The site on this target, a DUF2935 domain-containing protein from Bacilli, poses a problem of mixed chemistry. Its largely helical surface sets acidic side chains among lysines, uncharged polar groups and a few hydrophobic residues, and any group that a binder buries there must pay for the water it displaces. The binder is a 118-residue nanobody (VHH). All structures and all effects on binding described here are computed, and none is measured.

Target sequence: MNYWMNAIIDRLETAYRTRFNMKASLVFLNDAHQDSIELVKQMGSEANQDCKEFLDLFMSTRDLFIQQLVDRYPSNYHDVEVQIEKLKTYSI

Starting nanobody sequence: QVQLVESGGGLVRPGGSLRLSCAASGSNFSIYAMGWYRQAPGKQRELVARILPKGPTRYADSVKGRFTISRDNAKNAVYLQMNSLKPEDTAVYYCNAGIRGNPDLNYWGQGTQVTVSS

Modelled complex:
Amino acid sequence: MNYWMNAIIDRLETAYRTRFNMKASLVFLNDAHQDSIELVKQMGSEANQDCKEFLDLFMSTRDLFIQQLVDRYPSNYHDVEVQIEKLKTYSI
Amino acid sequence: QVQLVESGGGLVRPGGSLRLSCAASGSNFSIYAMGWYRQAPGKQRELVARILPKGPTRYADSVKGRFTISRDNAKNAVYLQMNSLKPEDTAVYYCNAGIRGNPDLNYWGQGTQVTVSS
């Protein structure tokens, strides 16, 4: 179990649940980003492949999620949901 | 409470196959993330494979392409198909059930021995 990975996932899930309120969802995505800074600090000098993979996927997920929130096209959020579920495989 | 019982371990030659089973009893199996961990003598326990309630899986790099985790929610069971076994796969294998972020809902089986030797 990794505290910061779980915190990030929780923020993403909250952003997902509030996705029809762009302001609220963006706040939660910002909170997730702040938590990712703490995960980077936790990594320190140790090479941890799981943490590196998690952070890369998180940043991709965050960018996609922001794009879905601000785009004028119909948003189904399917790819965001799939990526959140993949992030969950890294920590329980 | 969840109770987990592993089976299917044994002695096998390098290159062989084994299928581990984990029978779960207790309430609400379908909401648990399920996993297989292993521990060799003198080493720390490590994740081998994990499968989430919705199906996504994750594998240790050392077993990717050789091991497959699966679950059957109707039978309250989790499986680990182990192919192309190597001596370094020798360990006690443990079934685990957990809910993310809830350490009080985290259960372990007693383990099953897998030995890969000529």

Numbering is sequential along each chain and follows no antibody scheme. In the starting model, the binder's CDR2 covers one part of the site: Arg50 hydrogen-bonds to the backbone of target Thr89, Leu52 rests on Lys88 and Thr89, Lys54 pairs with Glu85, and Arg58 with Asp50 and Glu53. From CDR3, Arg100 reaches target Asp10 and Glu13. Every mutation is in the binder, and each trial is compared with the baseline, the best design up to that point.

In trial 1, Gly101Asn, taken on its own, is predicted to favor binding. This CDR3 glycine only grazes target Asn6 and Ile92, whereas the asparagine lies against Asn6 and hydrogen-bonds to it and to Asp10. A small amide that both donates and accepts hydrogen bonds plausibly suits this polar pair. Binder Arg50 also gains packing against target Thr89. Asn101 enters the baseline.

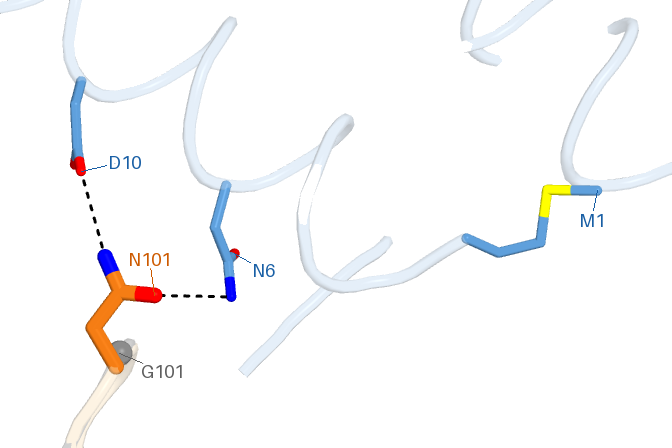
Gly101Asn beside target Met1, Asn6 and Asp10, with the old side chain in gray, the new one in orange and target residues in blue. Dashes in these pictures mark polar contacts in a single prediction; only those that persist from model to model count as bonds in the text.

Introduced in trial 2, Arg58Lys is a large setback for predicted binding. The arginine bridges target Asp50 and Glu53, packs against Thr89 and Tyr90, and hydrogen-bonds to Tyr90. The variant cannot be placed on the target with confidence. Lysine keeps the charge but has less capacity than a guanidinium group to engage several partners, which may matter in this background.

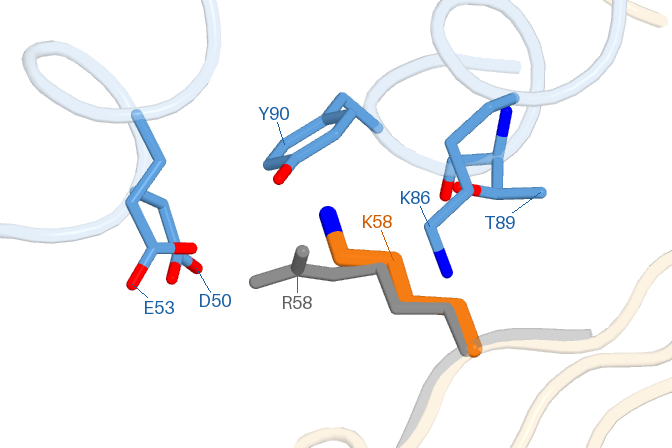
Arg58Lys laid onto the earlier design's pose, with target Asp50, Glu53, Lys86, Thr89 and Tyr90.

Following Ile99Glu in trial 3, modelled affinity decreases sharply. Ile99 in CDR3 makes only glancing contact with target Ile92, and the variant has no reliable pose, so lost contacts explain little. The new carboxylate may disturb the loop or be unwelcome near an acidic surface.

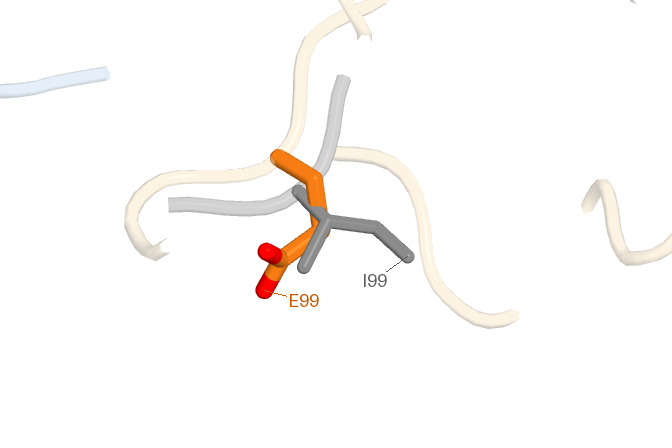
Ile99Glu, with no target residue close enough to be drawn.

In trial 4, Arg100Trp alone is predicted to disfavor binding strongly. Arg100 forms salt bridges with target Asp10 and Glu13 while lying along Asn6, Ile9, Ser91 and Ile92. With tryptophan, no dependable complex emerges. An indole offers surface for packing but no charge, and presumably cannot satisfy the two carboxylates.

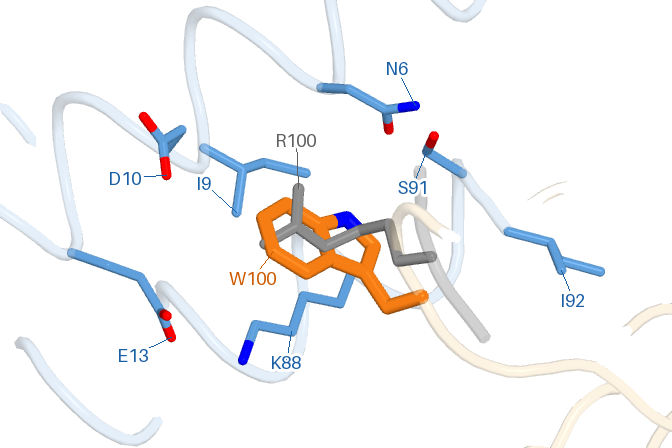
Arg100Trp with target Asn6, Ile9, Asp10, Glu13, Lys88, Ser91 and Ile92.

Lys54Arg, introduced in trial 5, is a major setback for computed binding. The lysine forms a salt bridge with target Glu85, and although arginine could do the same in principle, the variant's placement is uncertain. Charge alone therefore seems insufficient, and the size or geometry of the charged group may also count.

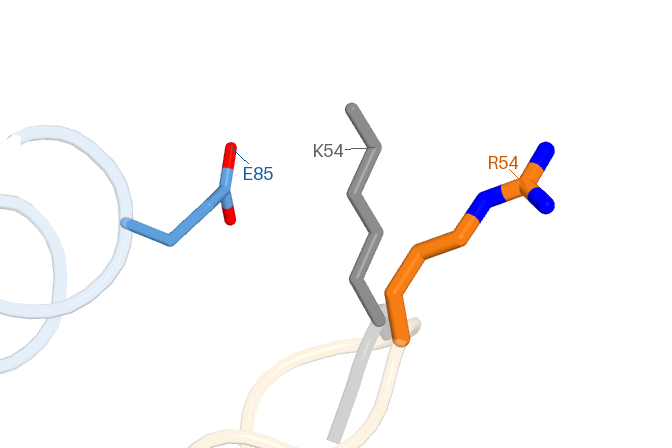
Lys54Arg laid onto the earlier design's pose, next to target Glu85.

With Leu52Asn and Asn101Thr together in trial 6, predicted affinity falls steeply. Leu52 packs against target Lys88 and Thr89, and Asn101 hydrogen-bonds to Asn6 and Asp10; the double variant has no trustworthy pose. The first mutation makes a nonpolar contact polar and the second shortens a hydrogen-bonding side chain, so either could be responsible.

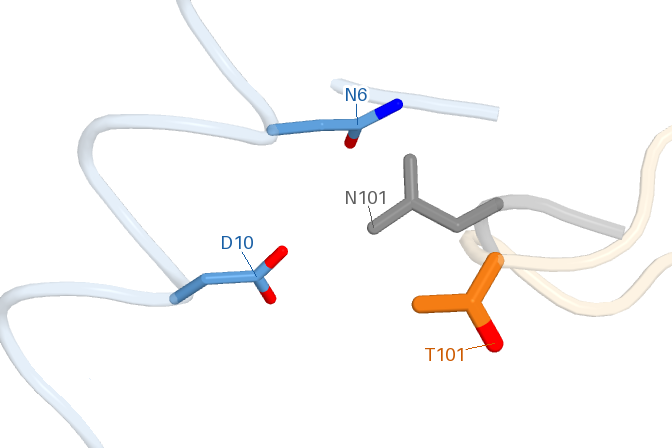
Asn101Thr with target Asn6 and Asp10.

Taken on its own in trial 7, Pro56Phe is expected to favor binding. The CDR2 proline touches only target Glu85, while phenylalanine spreads across Val82, Glu85 and Lys86. The ring probably benefits from covering the valine and the aliphatic stems of the two charged residues, which offer nonpolar surface despite their polar tips. Phe56 joins Asn101 in the baseline.

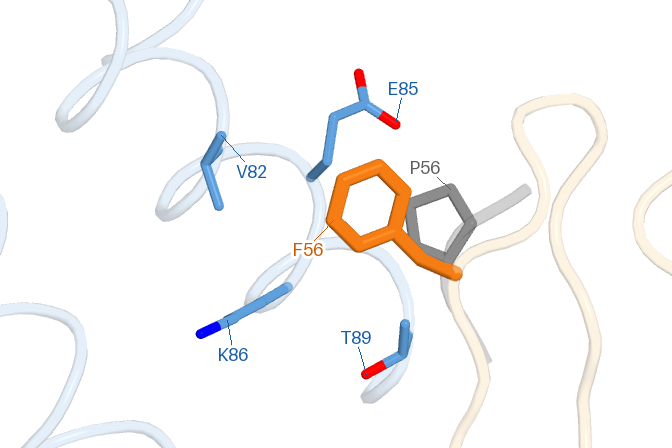
Pro56Phe with target Val82, Glu85, Lys86 and Thr89.

The pairing of Ile99Leu and Arg100Phe in trial 8 is a severe setback for modelled binding. In the baseline, Arg100 holds target Asp10 and Glu13 and hydrogen-bonds to the backbone of Asn6, while Ile99 merely brushes Ile92. The variant finds no settled position. Loss of the charge would agree with the tryptophan result, although the leucine's share cannot be separated.

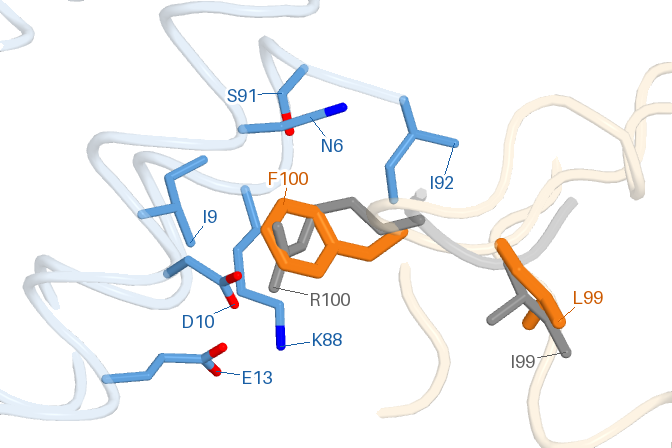
Arg100Phe and Ile99Leu with target Asn6, Ile9, Asp10, Glu13, Lys88, Ser91 and Ile92.

After Gly98Arg and Ile99Leu in trial 9, computed affinity decreases. Arg98 packs against target Ile92, which the glycine scarcely reaches, but Leu99 makes no consistent target contact and binder Arg100 loses its own packing on Ile92. One contact with the isoleucine seems to be traded for others, and the added charge finds no salt bridge. Neither mutation is isolated, and neither is kept.

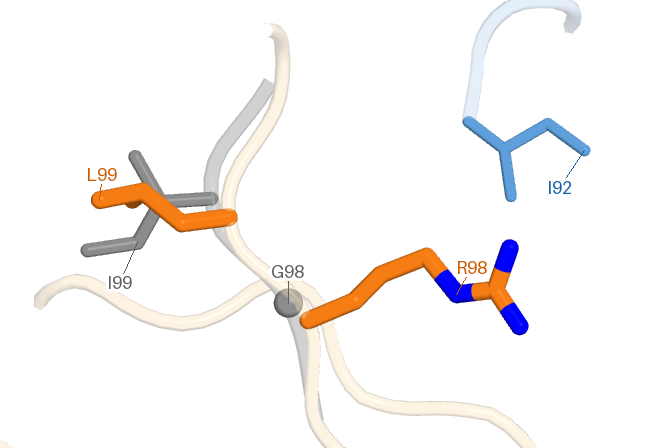
Gly98Arg and Ile99Leu near target Ile92.

In trial 10, Arg58Thr by itself is predicted to disfavor binding heavily. The arginine's links to target Asp50, Glu53, Thr89 and Tyr90 give way to an ill-defined complex. Threonine is neutral and probably too short to reach the acidic pair.

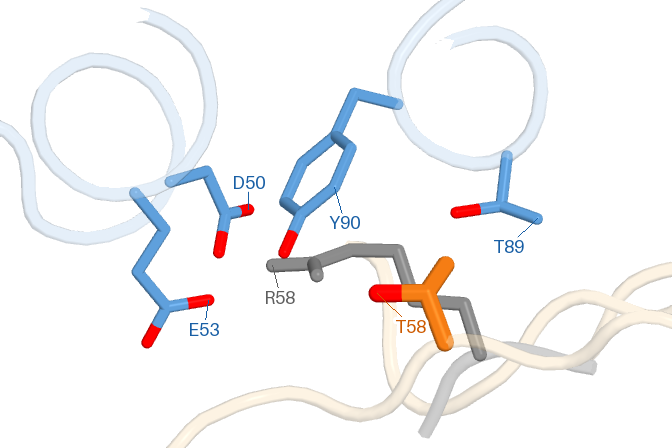
Arg58Thr with target Asp50, Glu53, Thr89 and Tyr90.

Introduced together in trial 11, Phe56His and Arg100Tyr are a large setback for predicted binding, and no reliable pose remains. Histidine puts a smaller, more polar ring where phenylalanine covers target Val82, Glu85 and Lys86, and tyrosine removes the charge facing Asp10 and Glu13. Every aromatic tried at position 100 accompanies a steep loss, so this result says little about histidine at 56.

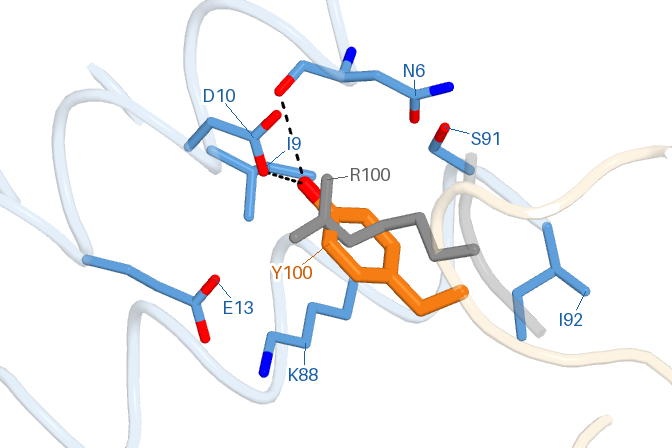
Arg100Tyr with target Asn6, Ile9, Asp10, Glu13, Lys88, Ser91 and Ile92.

Following Arg58Pro in trial 12, expected affinity drops sharply, and the binder's position becomes uncertain. Proline can supply neither the salt bridges to target Asp50 and Glu53 nor the hydrogen bond to Tyr90, and it may also strain the local backbone.

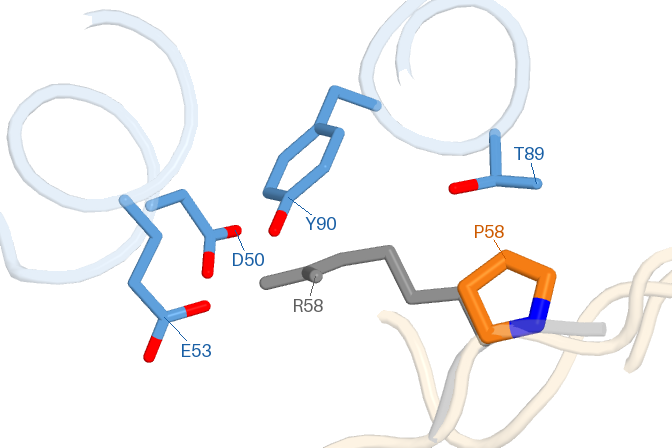
Arg58Pro laid onto the earlier design's pose, with target Asp50, Glu53, Thr89 and Tyr90.

Taken on its own in trial 13, Pro103Gly appears binding-neutral in the prediction. Neither residue makes a persistent contact with the target, and this part of CDR3 seems to tolerate the extra flexibility. The baseline retains proline.

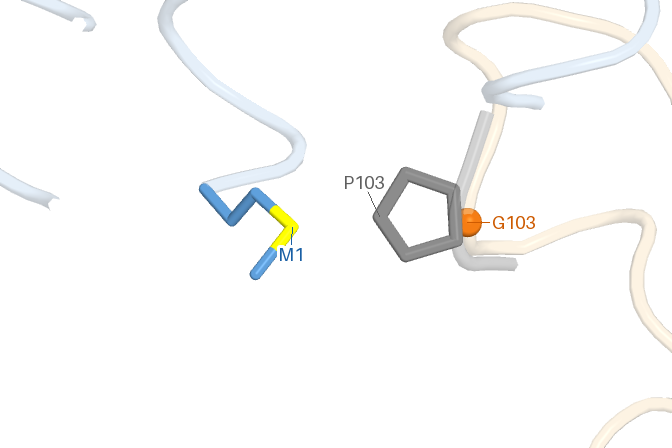
Pro103Gly with target Met1.

In trial 14, the combination of Arg58Pro and Ile99Leu is a major setback for computed binding, with no convincing complex. The arginine that engages target Asp50 and Glu53 is again removed, which alone produces a loss of this kind in trial 12. Exchanging the isoleucine near target Ile92 for leucine brings no evident rescue.

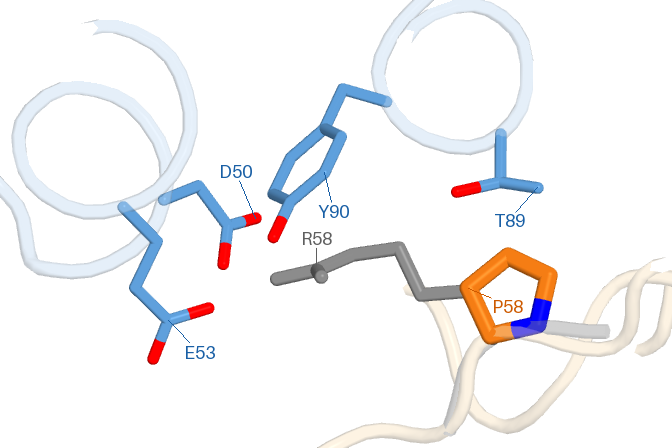
Arg58Pro laid onto the earlier design's pose, alongside target Asp50, Glu53, Thr89 and Tyr90.

With Arg58Lys and Gly98Tyr in trial 15, predicted affinity increases. Lys58 keeps the salt bridge to target Asp50 and the packing on Thr89 and Tyr90, but gives up the Glu53 bridge and the Tyr90 hydrogen bond. Where glycine barely reaches the target, Tyr98 packs against Ile92 and hydrogen-bonds to the backbone of Ser91. Binder Ala33 and Arg50 lose contact with Ile92, while Arg100 gains packing on target Lys88 and exchanges its hydrogen bond to the Asn6 backbone for one to the side chain.

Because Arg58Lys alone fares so poorly in trial 2, it is tempting to credit the tyrosine. However, Gly98Tyr is not tested alone, and the earlier baseline also lacks Phe56, so the gain can be assigned only to the pair in this background. Both mutations are carried forward.

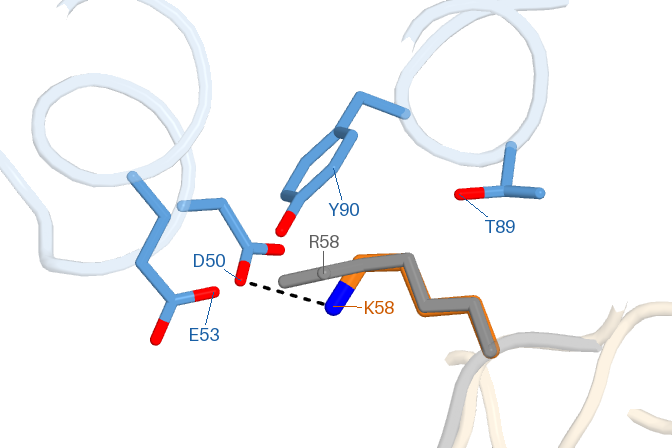
Arg58Lys with target Asp50, Glu53, Thr89 and Tyr90.

Taken together in trial 16, Leu52Ile and Lys54Gln are predicted to disfavor binding strongly. Ile52 packs on target Lys88 and Thr89 as leucine does, and Gln54 still touches Glu85 but cannot form the salt bridge. Elsewhere, binder Asn101 loses its hydrogen bond to target Asp10, and Arg100 gains contact with Ile92. The missing polar interactions are a plausible cause, though an effect of the isoleucine's branching cannot be excluded.

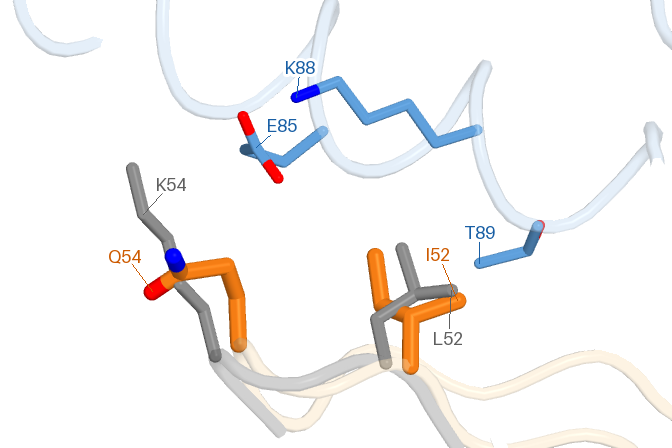
Leu52Ile and Lys54Gln with target Glu85, Lys88 and Thr89.

Introduced in trial 17, Lys58Tyr is a severe setback for modelled binding and leaves the pose unresolved. Tyrosine might replace the lysine's packing on target Thr89 and Tyr90, but not its salt bridge to Asp50. Along with the threonine and proline results, this suggests that position 58 needs a positive charge.

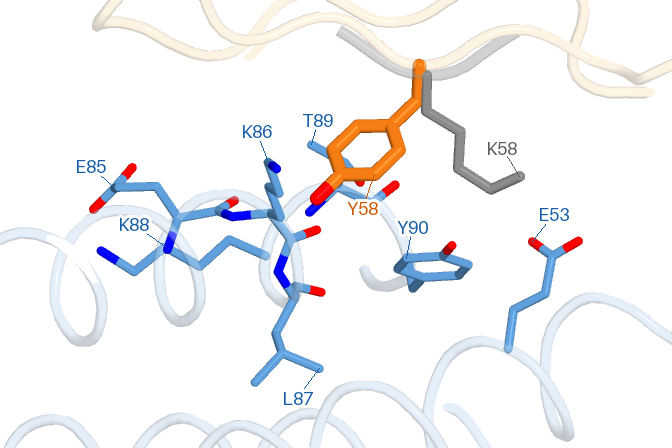
Lys58Tyr laid onto the earlier design's pose, with target Glu53, Glu85, Lys86, Leu87, Lys88, Thr89 and Tyr90.

Following Asn101His in trial 18, computed affinity decreases steeply. Histidine packs on target Asn6 and hydrogen-bonds to Asp10 just as the baseline asparagine does, so the contacts do not explain the loss. Asparagine is retained.

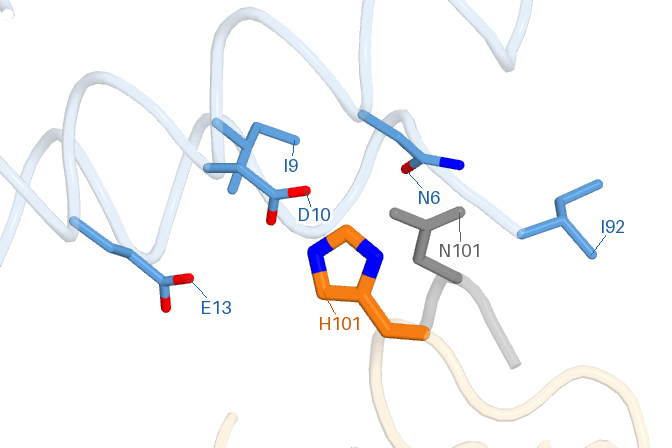
Asn101His with target Asn6, Ile9, Asp10, Glu13 and Ile92.

The best design overall is that of trial 15, carrying Pro56Phe, Arg58Lys, Gly98Tyr and Gly101Asn. Its interface is modelled with confidence, and its predicted binding is far better than that of the starting nanobody.

Final nanobody sequence: QVQLVESGGGLVRPGGSLRLSCAASGSNFSIYAMGWYRQAPGKQRELVARILPKGFTKYADSVKGRFTISRDNAKNAVYLQMNSLKPEDTAVYYCNAYIRNNPDLNYWGQGTQVTVSS

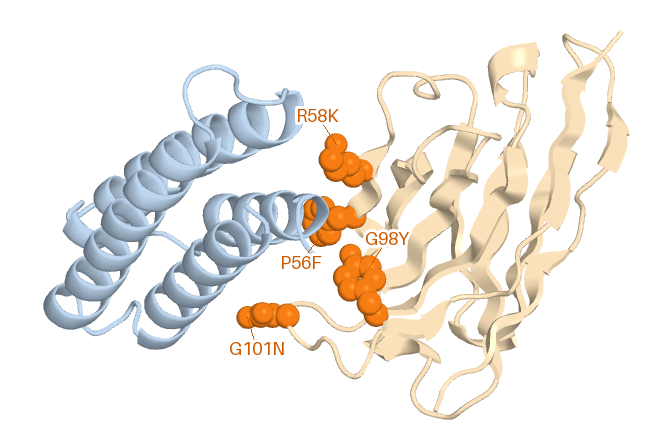
The whole final complex, with the target in pale blue, the binder in pale orange and the side chains that differ from the start as orange spheres.

For this target, the predictions favor positive side chains facing three acidic patches: binder Arg100 at Asp10 and Glu13, Lys54 at Glu85, and position 58 at Asp50. Arginine serves at 58, while lysine is favored only in the company of Phe56 and Tyr98. Around these charges, the favored design places phenylalanine at 56 over target Val82, Glu85 and Lys86, leucine at 52 on Lys88 and Thr89, tyrosine at 98 against Ser91 and Ile92, and a small amide at 101 beside Asn6 and Asp10. Binder Arg50 holds the backbone of target Thr89, and framework Asp61 sits near the like-charged target Glu53, but neither position is tested.

The predictions argue against aromatics at 100, uncharged residues at 58, glutamate at 99 and histidine at 101, and even against the conservative arginine at 54. They favor preserving the charge pairs and adding contact where a small residue, such as the original Pro56 or Gly101, leaves nearby target surface unused.